# Side-chain swaps in a minibinder against CutA

The target was the bacterial divalent-cation tolerance protein CutA.

Target sequence: MTSKPSSRQAADSRESRENRDSQWTTLCVVTTTVADAAEADDLGRSLVAAKAAACVQSESITSYYEWDGVLQATPEWRLVCKTLPDALPRLTELLRKQHSYEVPQISMRTELCLQDYAQWLRKQVHA

Starting binder sequence: SRFTREQILIFIFATTRNAARLLRRVREAIERGDPASASLEGAAAERVLERAGEWLRELREELAQ

This is the structural model for those sequences.
Amino acid sequence: MTSKPSSRQAADSRESRENRDSQWTTLCVVTTTVADAAEADDLGRSLVAAKAAACVQSESITSYYEWDGVLQATPEWRLVCKTLPDALPRLTELLRKQHSYEVPQISMRTELCLQDYAQWLRKQVHA
Amino acid sequence: SRFTREQILIFIFATTRNAARLLRRVREAIERGDPASASLEGAAAERVLERAGEWLRELREELAQ
């Protein structure tokens, strides 16, 4: 008596082949700016603890903008948050509630990343 | 709540630390005679304290369940 390969077996084989042929998948990058390094540190730690972002990169920047008719050159800190689409509501809720600015810069873009990195990301964030 | 009790506590401590830093800036602005800066930093501190209150209310609601 012979049996057909299970549909799960065939699906697993196809998925393995496709994974070997594909090196890139999608992640989301959310960027926000805060006023000082200590706030950046606290917010970055909170985002990872909340499983809202897998990785948060912090960098010192200078922001040029006009305020009350005067050009400003203000030191700030930019957080670059690596996450996945289904974690965005968790991320945006935390950013909205924890940010000290009245109207903070919060922007999102999509990027492609290597699949092993995306697999790690998936384990670090929750919807 | 989207967040666990432990996560909410982390957020509360982070926001209170931030409020403390902002209040220190208010004090420094007063000491140097800069009321405009003191007012701006004070408004930021007020917003941050309001957020801490929101997190605390959320925690209290979680504990009541």

All structures and binding effects described here were predicted by computation, and none was measured.

## The N-terminal loop and the helical arginines

The first variant, R2K+R21K, exchanged two binder arginines for lysine. In the N-terminal loop, Arg2 had rested against CutA's Pro89 and Arg90, with a backbone hydrogen bond to Arg90 and a salt bridge to Glu93. In helix 1, Arg21 had paired with the target's Asp36 and Asp42 and touched Ala38. The variant ranked lower, leaving the starting design as the incumbent. No reliable bound structure emerged, but since charge was conserved, arginine's reach or its broad guanidinium group may have mattered at one site or both.

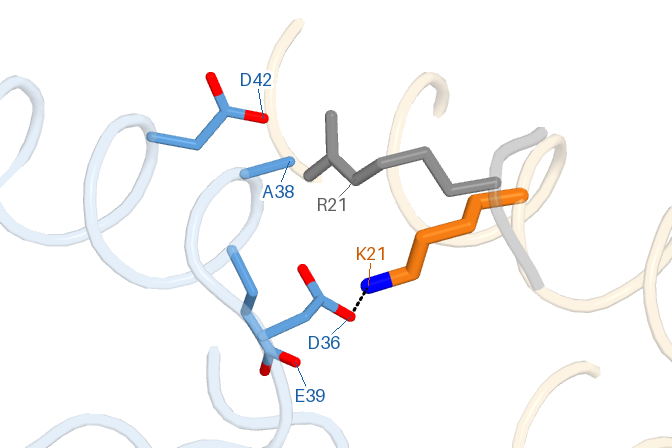
R21K is shown with the old side chain in gray, the new one in orange, and CutA's Asp36, Ala38, Glu39 and Asp42 in blue. In every panel, a dashed line is a polar contact in that particular model; the text goes by what most predictions agree on, which may be fewer bonds.

F3M+R47P changed the loop and helix 2. Binder Phe3 had nestled among CutA's Ala50, Arg90, Glu93 and Leu94, while binder Arg47 had hydrogen-bonded to the target's Ser100 backbone and lain against Glu102. The modelled interface deteriorated sharply, and the binder could not be placed with confidence. Proline lacks the amide hydrogen that a helix relies on and may have distorted helix 2, though losing the phenyl ring could also have contributed.

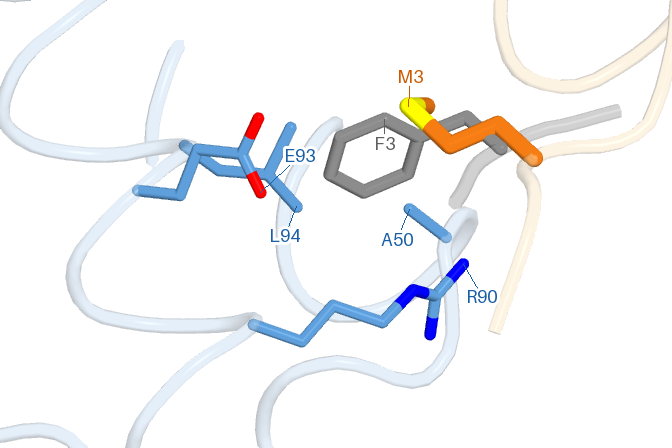
F3M is shown among CutA's Ala50, Arg90, Glu93 and Leu94.

A14L+R47M enlarged binder Ala14, which had sat against CutA's Asp42, and replaced the arginine beside the target's Ser100 and Glu102. The pair was predicted to diminish binding and gave no dependable geometry. Leucine may have crowded the aspartate, and methionine could not have supplied arginine's side-chain hydrogen bond.

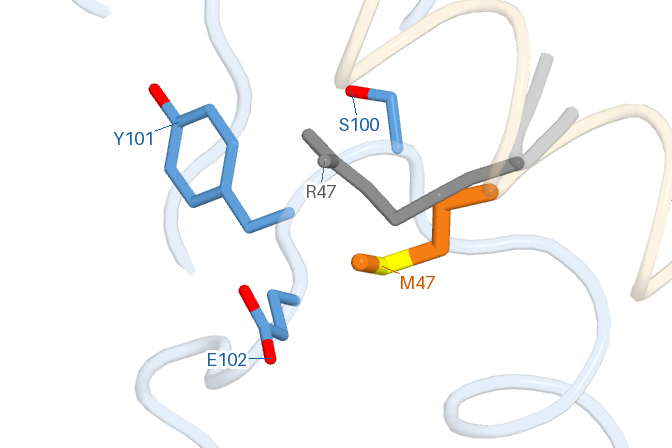
R47M appears beside the target's Ser100, Tyr101 and Glu102.

## Helix 1 and its neighbours

Q7E+F11N altered two binder residues a helical turn apart. Gln7 had hydrogen-bonded to the backbone of CutA's Ala49 and touched Ala50, and Phe11 had covered the target's Ser46, Ala50 and Leu94. This variant ranked far lower, with its placement unresolved. A small polar asparagine was probably poor cover for that largely nonpolar patch, and a charged glutamate cannot donate a hydrogen bond as glutamine can.

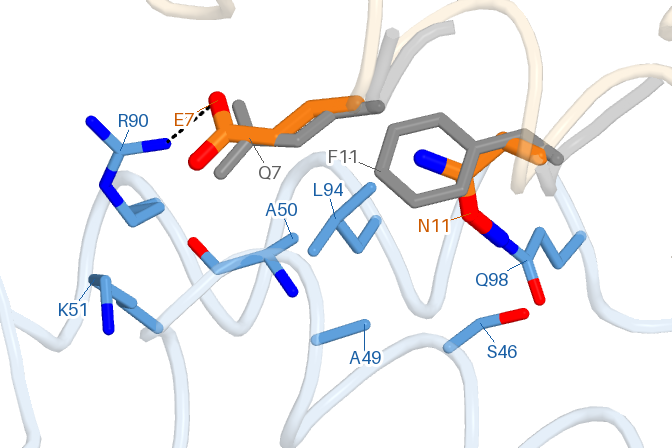
F11N and Q7E are drawn with target residues including Ser46, Ala49, Ala50 and Leu94.

Q7Y+R47F put aromatic rings in place of binder Gln7 and Arg47, which had hydrogen-bonded to CutA's backbone at Ala49 and Ser100, respectively. The swaps were predicted to be very harmful. No trustworthy complex was obtained, but phenylalanine has no side-chain donor, and tyrosine's hydroxyl may have reached too far to stand in for the glutamine amide.

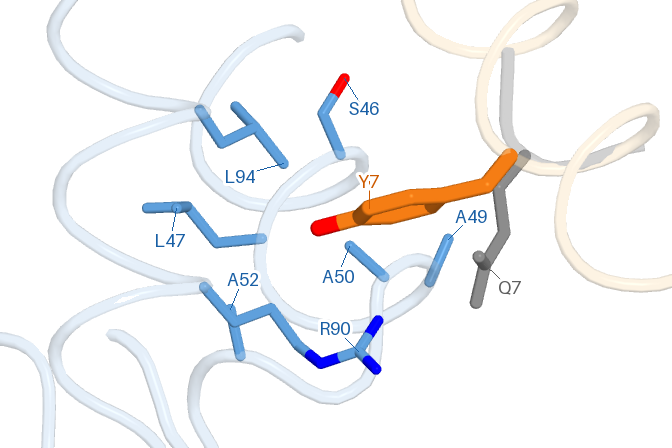
Q7Y is overlaid on the earlier design's pose, near CutA's Ser46, Ala49 and Ala50.

F3W+F11E+R21G+R47P replaced both binder phenylalanines that had met CutA's Ala50 and Leu94. It also removed the Arg21 salt bridges to the target's Asp36 and Asp42, and the Arg47 bond to its Ser100. Predicted binding diminished greatly, and no clear docking arrangement remained. A carboxylate on a nonpolar patch, a bulkier ring and two helix-weakening residues were all plausible causes that could not be separated.

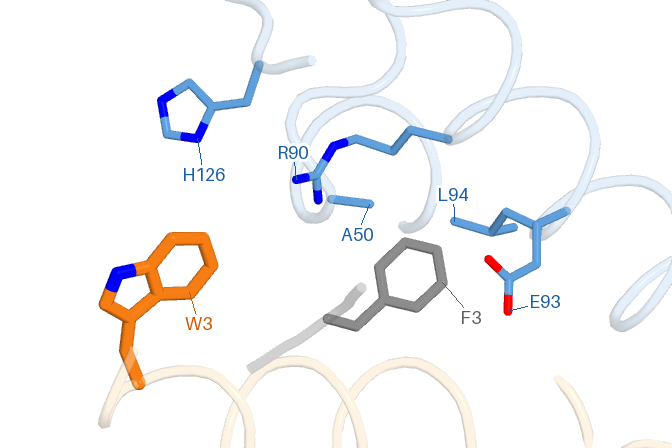
F3W is superimposed on the earlier design's pose, with CutA's Ala50, Arg90, Glu93 and Leu94.

I10Y+N18R introduced larger side chains where binder Ile10 had touched CutA's Ala49 and binder Asn18 had touched its Glu39. The result ranked below the incumbent. Arginine near a glutamate might have offered a salt bridge, but the bound structure was too uncertain to show one or to explain the loss.

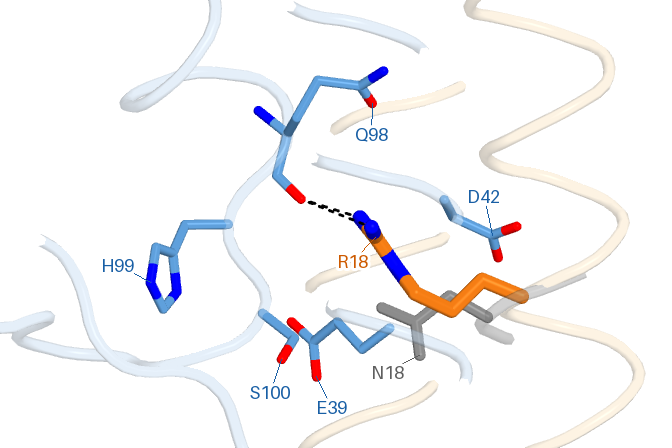
N18R is shown with the target's Glu39, Asp42, Gln98, His99 and Ser100.

F3M+F11Q removed the rings of binder Phe3 and Phe11, which had shared the surface around CutA's Ala50 and Leu94. A large deterioration of the modelled interface followed, leaving no credible new contacts to inspect. Flexible methionine and polar glutamine probably covered this surface less well than the flat hydrophobic rings had.

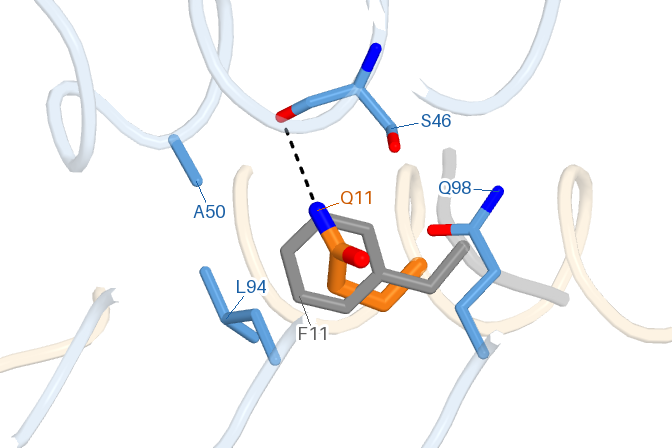
F11Q appears with CutA's Ser46, Ala50, Leu94 and Gln98.

I10Y+F11Y placed tyrosines at adjacent binder positions, where Ile10 had contacted the target's Ala49 and Phe11 its Ser46, Ala50 and Leu94. This was predicted to be harmful, though less so than the earlier variants that changed Phe11. The binding mode was uncertain. Keeping a ring may have softened the loss, while the added hydroxyl or the bulk at position 10 may have caused it.

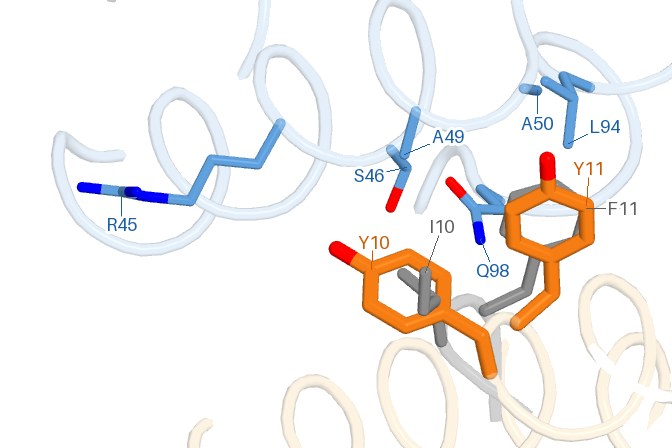
F11Y and I10Y are drawn near the target's Arg45, Ser46, Ala49, Ala50 and Leu94.

## Helix 2 and the N-terminal loop

R47S+R51S shortened two arginines on the binder's helix 2. Arg47 had reached CutA's Ser100 and Glu102, and Arg51 had lain along its Lys97. The variant ranked much lower and found no well-defined position on the target. Serine was probably too short to span these gaps, and it also favors helices less than arginine does.

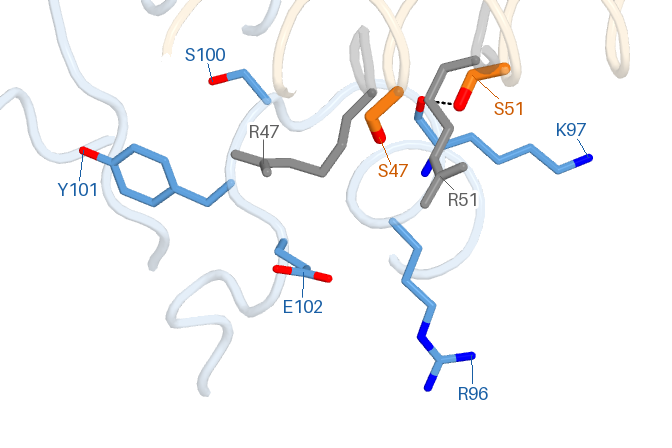
R51S and R47S are shown with CutA's Arg96, Lys97, Ser100, Tyr101 and Glu102.

R2A+F3M+R47G+E54Y changed the binder's Arg2 and Phe3, which had gripped the region around CutA's Arg90 and Glu93. It also replaced binder Arg47, next to the target's Ser100, and binder Glu54, which had only grazed the target's Lys97. The combination was predicted to diminish binding severely, and its pose was unreliable. Lost loop packing and a glycine within helix 2 were likely burdens. The starting design remained the incumbent.

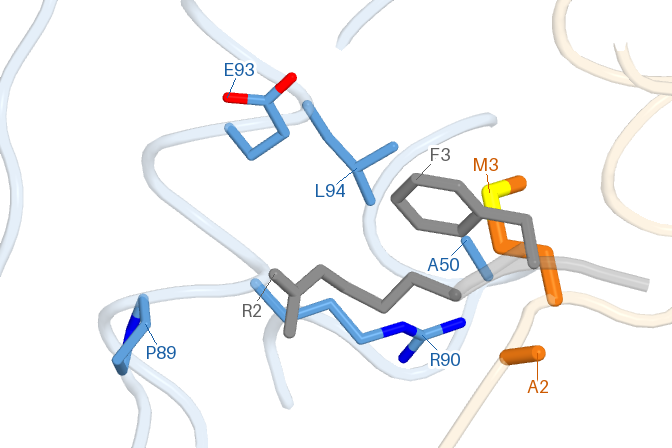
F3M and R2A appear beside the target's Ala50, Pro89, Arg90, Glu93 and Leu94.

R2M+R51Y replaced binder Arg2, which had touched CutA's Pro89 and Arg90 and paired with Glu93, and binder Arg51, which had leaned on the target's Lys97. The modelled interface improved greatly, and this variant became the incumbent. Met2 gave up the salt bridge but kept the backbone hydrogen bond to CutA's Arg90 and lay against Pro89, Arg90 and Glu93. Tyr51 stayed against the target's Lys97 and added a hydrogen bond to its Arg96 backbone. Nearby, binder Glu54 settled against that lysine in a salt bridge, and binder Trp55 reached CutA's Leu94.

Removing positive charge opposite a basic stretch of CutA, while keeping side chains large enough to pack, may have allowed a closer fit. Neither swap was tested alone, so the gain belonged to the pair.

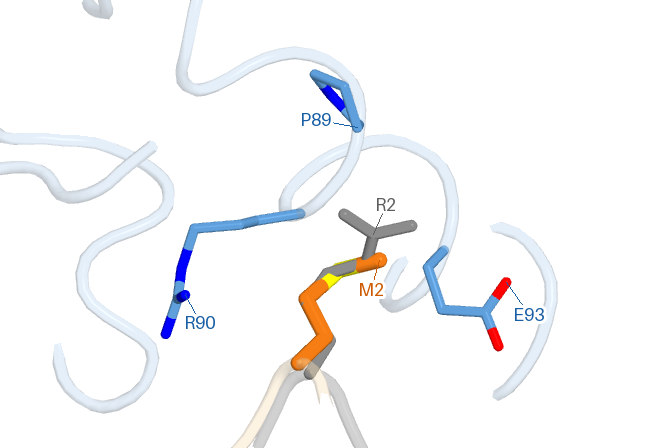
R2M is shown against CutA's Pro89, Arg90 and Glu93.

## The target's acidic patch and Ser100 loop

F11M+R17Y altered helix 1 of the new incumbent. Binder Phe11 had covered CutA's Ser46, Ala50 and Leu94, and binder Arg17 had formed a salt bridge with its Asp42. The swaps were predicted to be highly harmful, with no convincing bound arrangement. Tyrosine could not supply the positive charge, and methionine, although hydrophobic, may have lacked the shape that the patch required.

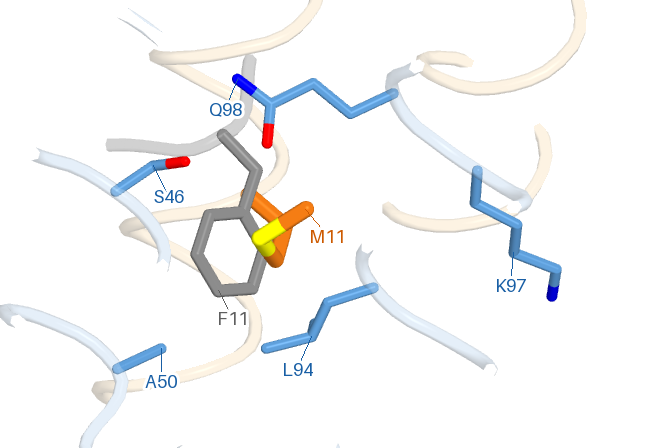
F11M is drawn with the target's Ser46, Ala50, Leu94, Lys97 and Gln98.

M2Y+R21N changed binder Met2, which had lain against CutA's Pro89, Arg90 and Glu93, and binder Arg21, which in this incumbent had touched the target's Ala38 and paired with Asp42. It ranked far below the incumbent. Tyr2 preserved methionine's contacts, including the backbone hydrogen bond. Asn21 hydrogen-bonded to CutA's Asp36 but lost Ala38 and Asp42. That pattern pointed to the missing long, charged side chain at position 21, although a cost from the tyrosine could not be excluded.

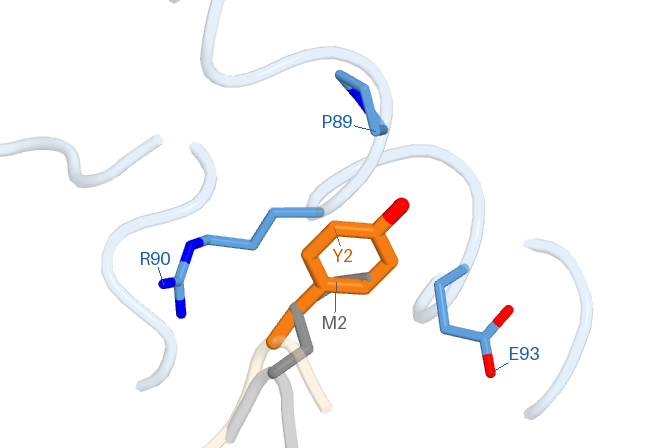
M2Y appears next to CutA's Pro89, Arg90 and Glu93.

F13E+A44R involved binder Phe13, which had made no lasting contact with the target, and binder Ala44, which had just brushed CutA's Ser100. The pair was predicted to boost binding, and both swaps were carried forward. Arg44 lay against the target's Ser100 and Tyr101, and binder Arg47 also gained contact with that tyrosine. Binder Glu58 no longer sat close to the like-charged Glu93 of CutA. The longer side chain at position 44 plausibly filled space beside the target's loop. Glu13 formed no steady contact, but an indirect contribution remained possible.

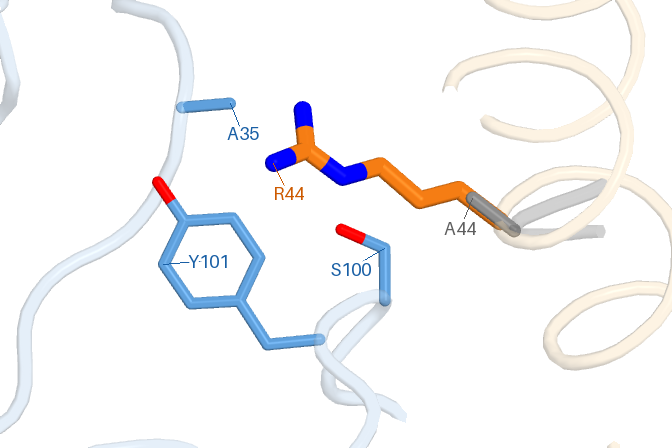
A44R is shown with the target's Ala35, Ser100 and Tyr101.

T15N+R24E+R25K+I30V ran along the binder's helix 1. Thr15 had touched CutA's Gln98, and Arg25 had rested on its Asp36 in a salt bridge, while binder Arg24 and Ile30 had no consistent target partners. The variant ranked higher and took over as the incumbent. Asn15 kept the contact with CutA's Gln98 and added a hydrogen bond to the Lys97 backbone. Lys25 retained the salt bridge without the packing, and Glu24 and Val30 stayed out of the interface. The new hydrogen bond was the most visible explanation, though any of the four swaps could have contributed.

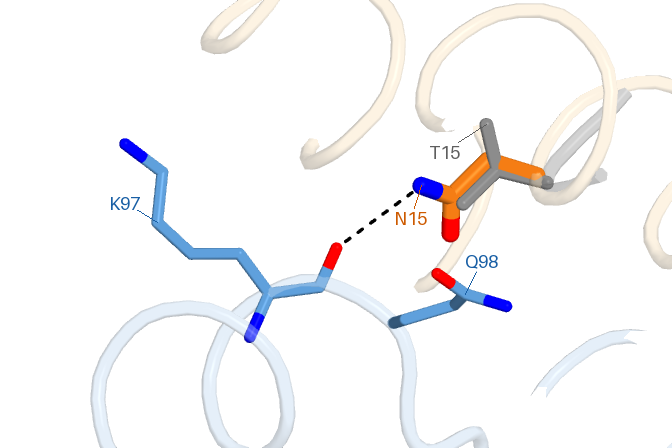
T15N is drawn beside CutA's Lys97 and Gln98.

## The aromatic centre and its polar rim

F3W+N15E enlarged binder Phe3, which had fitted against CutA's Ala50, Arg90 and Glu93, and replaced binder Asn15, which had engaged the target's Lys97 backbone and Gln98. The modelled interface deteriorated heavily, and the binder's position became uncertain. Tryptophan may have been too large for the site, and glutamate's carboxylate could not donate a hydrogen bond to a backbone carbonyl.

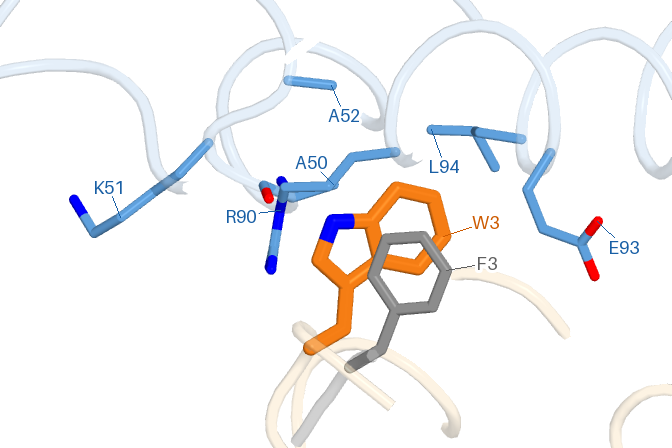
F3W is laid over the earlier design's pose, near target residues including Ala50, Arg90, Glu93 and Leu94.

F3M+R17K changed the same binder phenylalanine, beside CutA's Ala50, Arg90 and Glu93, together with Arg17, a salt-bridge partner of the target's Asp42. Predicted binding diminished steeply. Met3 touched CutA's Leu94 in place of the ring's partners, and Lys17 scarcely reached the aspartate. Binder Met2 also lost its backbone hydrogen bond and its packing against the target's Arg90 and Glu93. New contacts from binder Ile10 to CutA's Ser46, and from binder Phe11 to its Gln98, did not compensate. This suggested that Phe3 had helped seat the whole loop and that position 17 needed reach as well as charge.

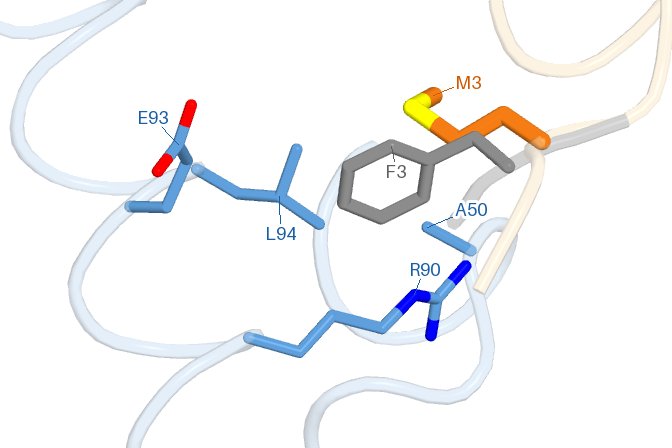
F3M appears with the target's Ala50, Arg90, Glu93 and Leu94.

F11I+R21M+Y51D+W55A spanned both binder helices. Phe11 had covered CutA's Ser46, Ala50 and Leu94, and Arg21 had met its Ala38 and Asp42. Binder Tyr51 and Trp55 had together lain over the target's Leu94, Arg96 and Lys97, each hydrogen-bonding to its backbone. The variant ranked far lower, yielded no dependable complex and was discarded. Losing so much aromatic surface along with a salt bridge probably accounted for the drop.

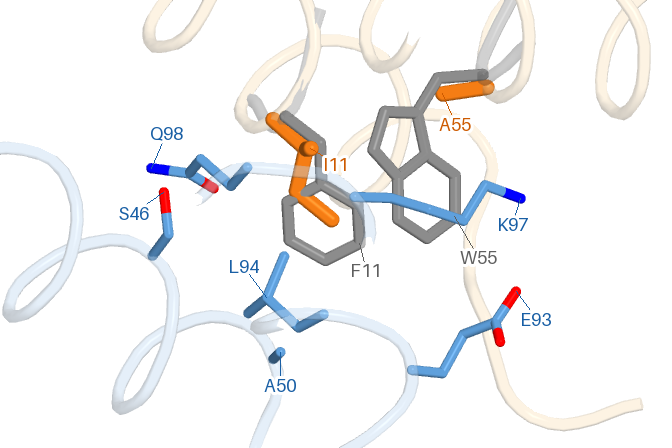
F11I and W55A are overlaid on the earlier design's pose, with CutA's Ser46, Ala50, Leu94 and Lys97.

## The whole interface

The best design overall was the incumbent carrying R2M+F13E+T15N+R24E+R25K+I30V+A44R+R51Y. It ranked far higher than the starting design, and its interface was predicted with confidence.

Final binder sequence: SMFTREQILIFIEANTRNAARLLEKVREAVERGDPASASLEGARAERVLEYAGEWLRELREELAQ

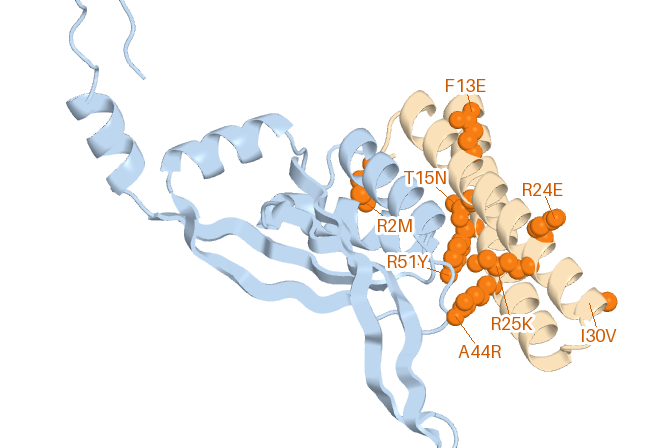
The final complex is shown with CutA in pale blue, the binder in pale orange, and side chains that differ from the start as orange spheres.

Because every variant combined swaps, the preferences of single positions remained inferences. At the centre, the predictions favored phenylalanine at binder positions 3 and 11, around CutA's Ala50, with binder Gln7 hydrogen-bonding to the adjacent target backbone. Opposite the target's Arg90 to Lys97 stretch, they favored sizeable neutral side chains in binder Met2, Tyr51 and Trp55, accompanied by the acidic Glu54 and Glu58.

CutA's acidic patch was best matched by positive charge, with binder Arg17 and Arg21 reaching the target's Asp42 and either lysine or arginine at position 25 meeting its Asp36. Along the target's Arg96 to Glu102 segment, the predictions favored side chains able to hydrogen-bond to backbone, namely binder Asn15, Arg47 and Tyr51, with a long Arg44 alongside.

The predictions argued against replacing either central phenylalanine, even with another hydrophobic residue, and against giving up binder Arg17, Arg21 or Arg47. Proline or glycine within the helices, and extra bulk at binder positions 7, 10 and 14, appeared only in variants that ranked lower.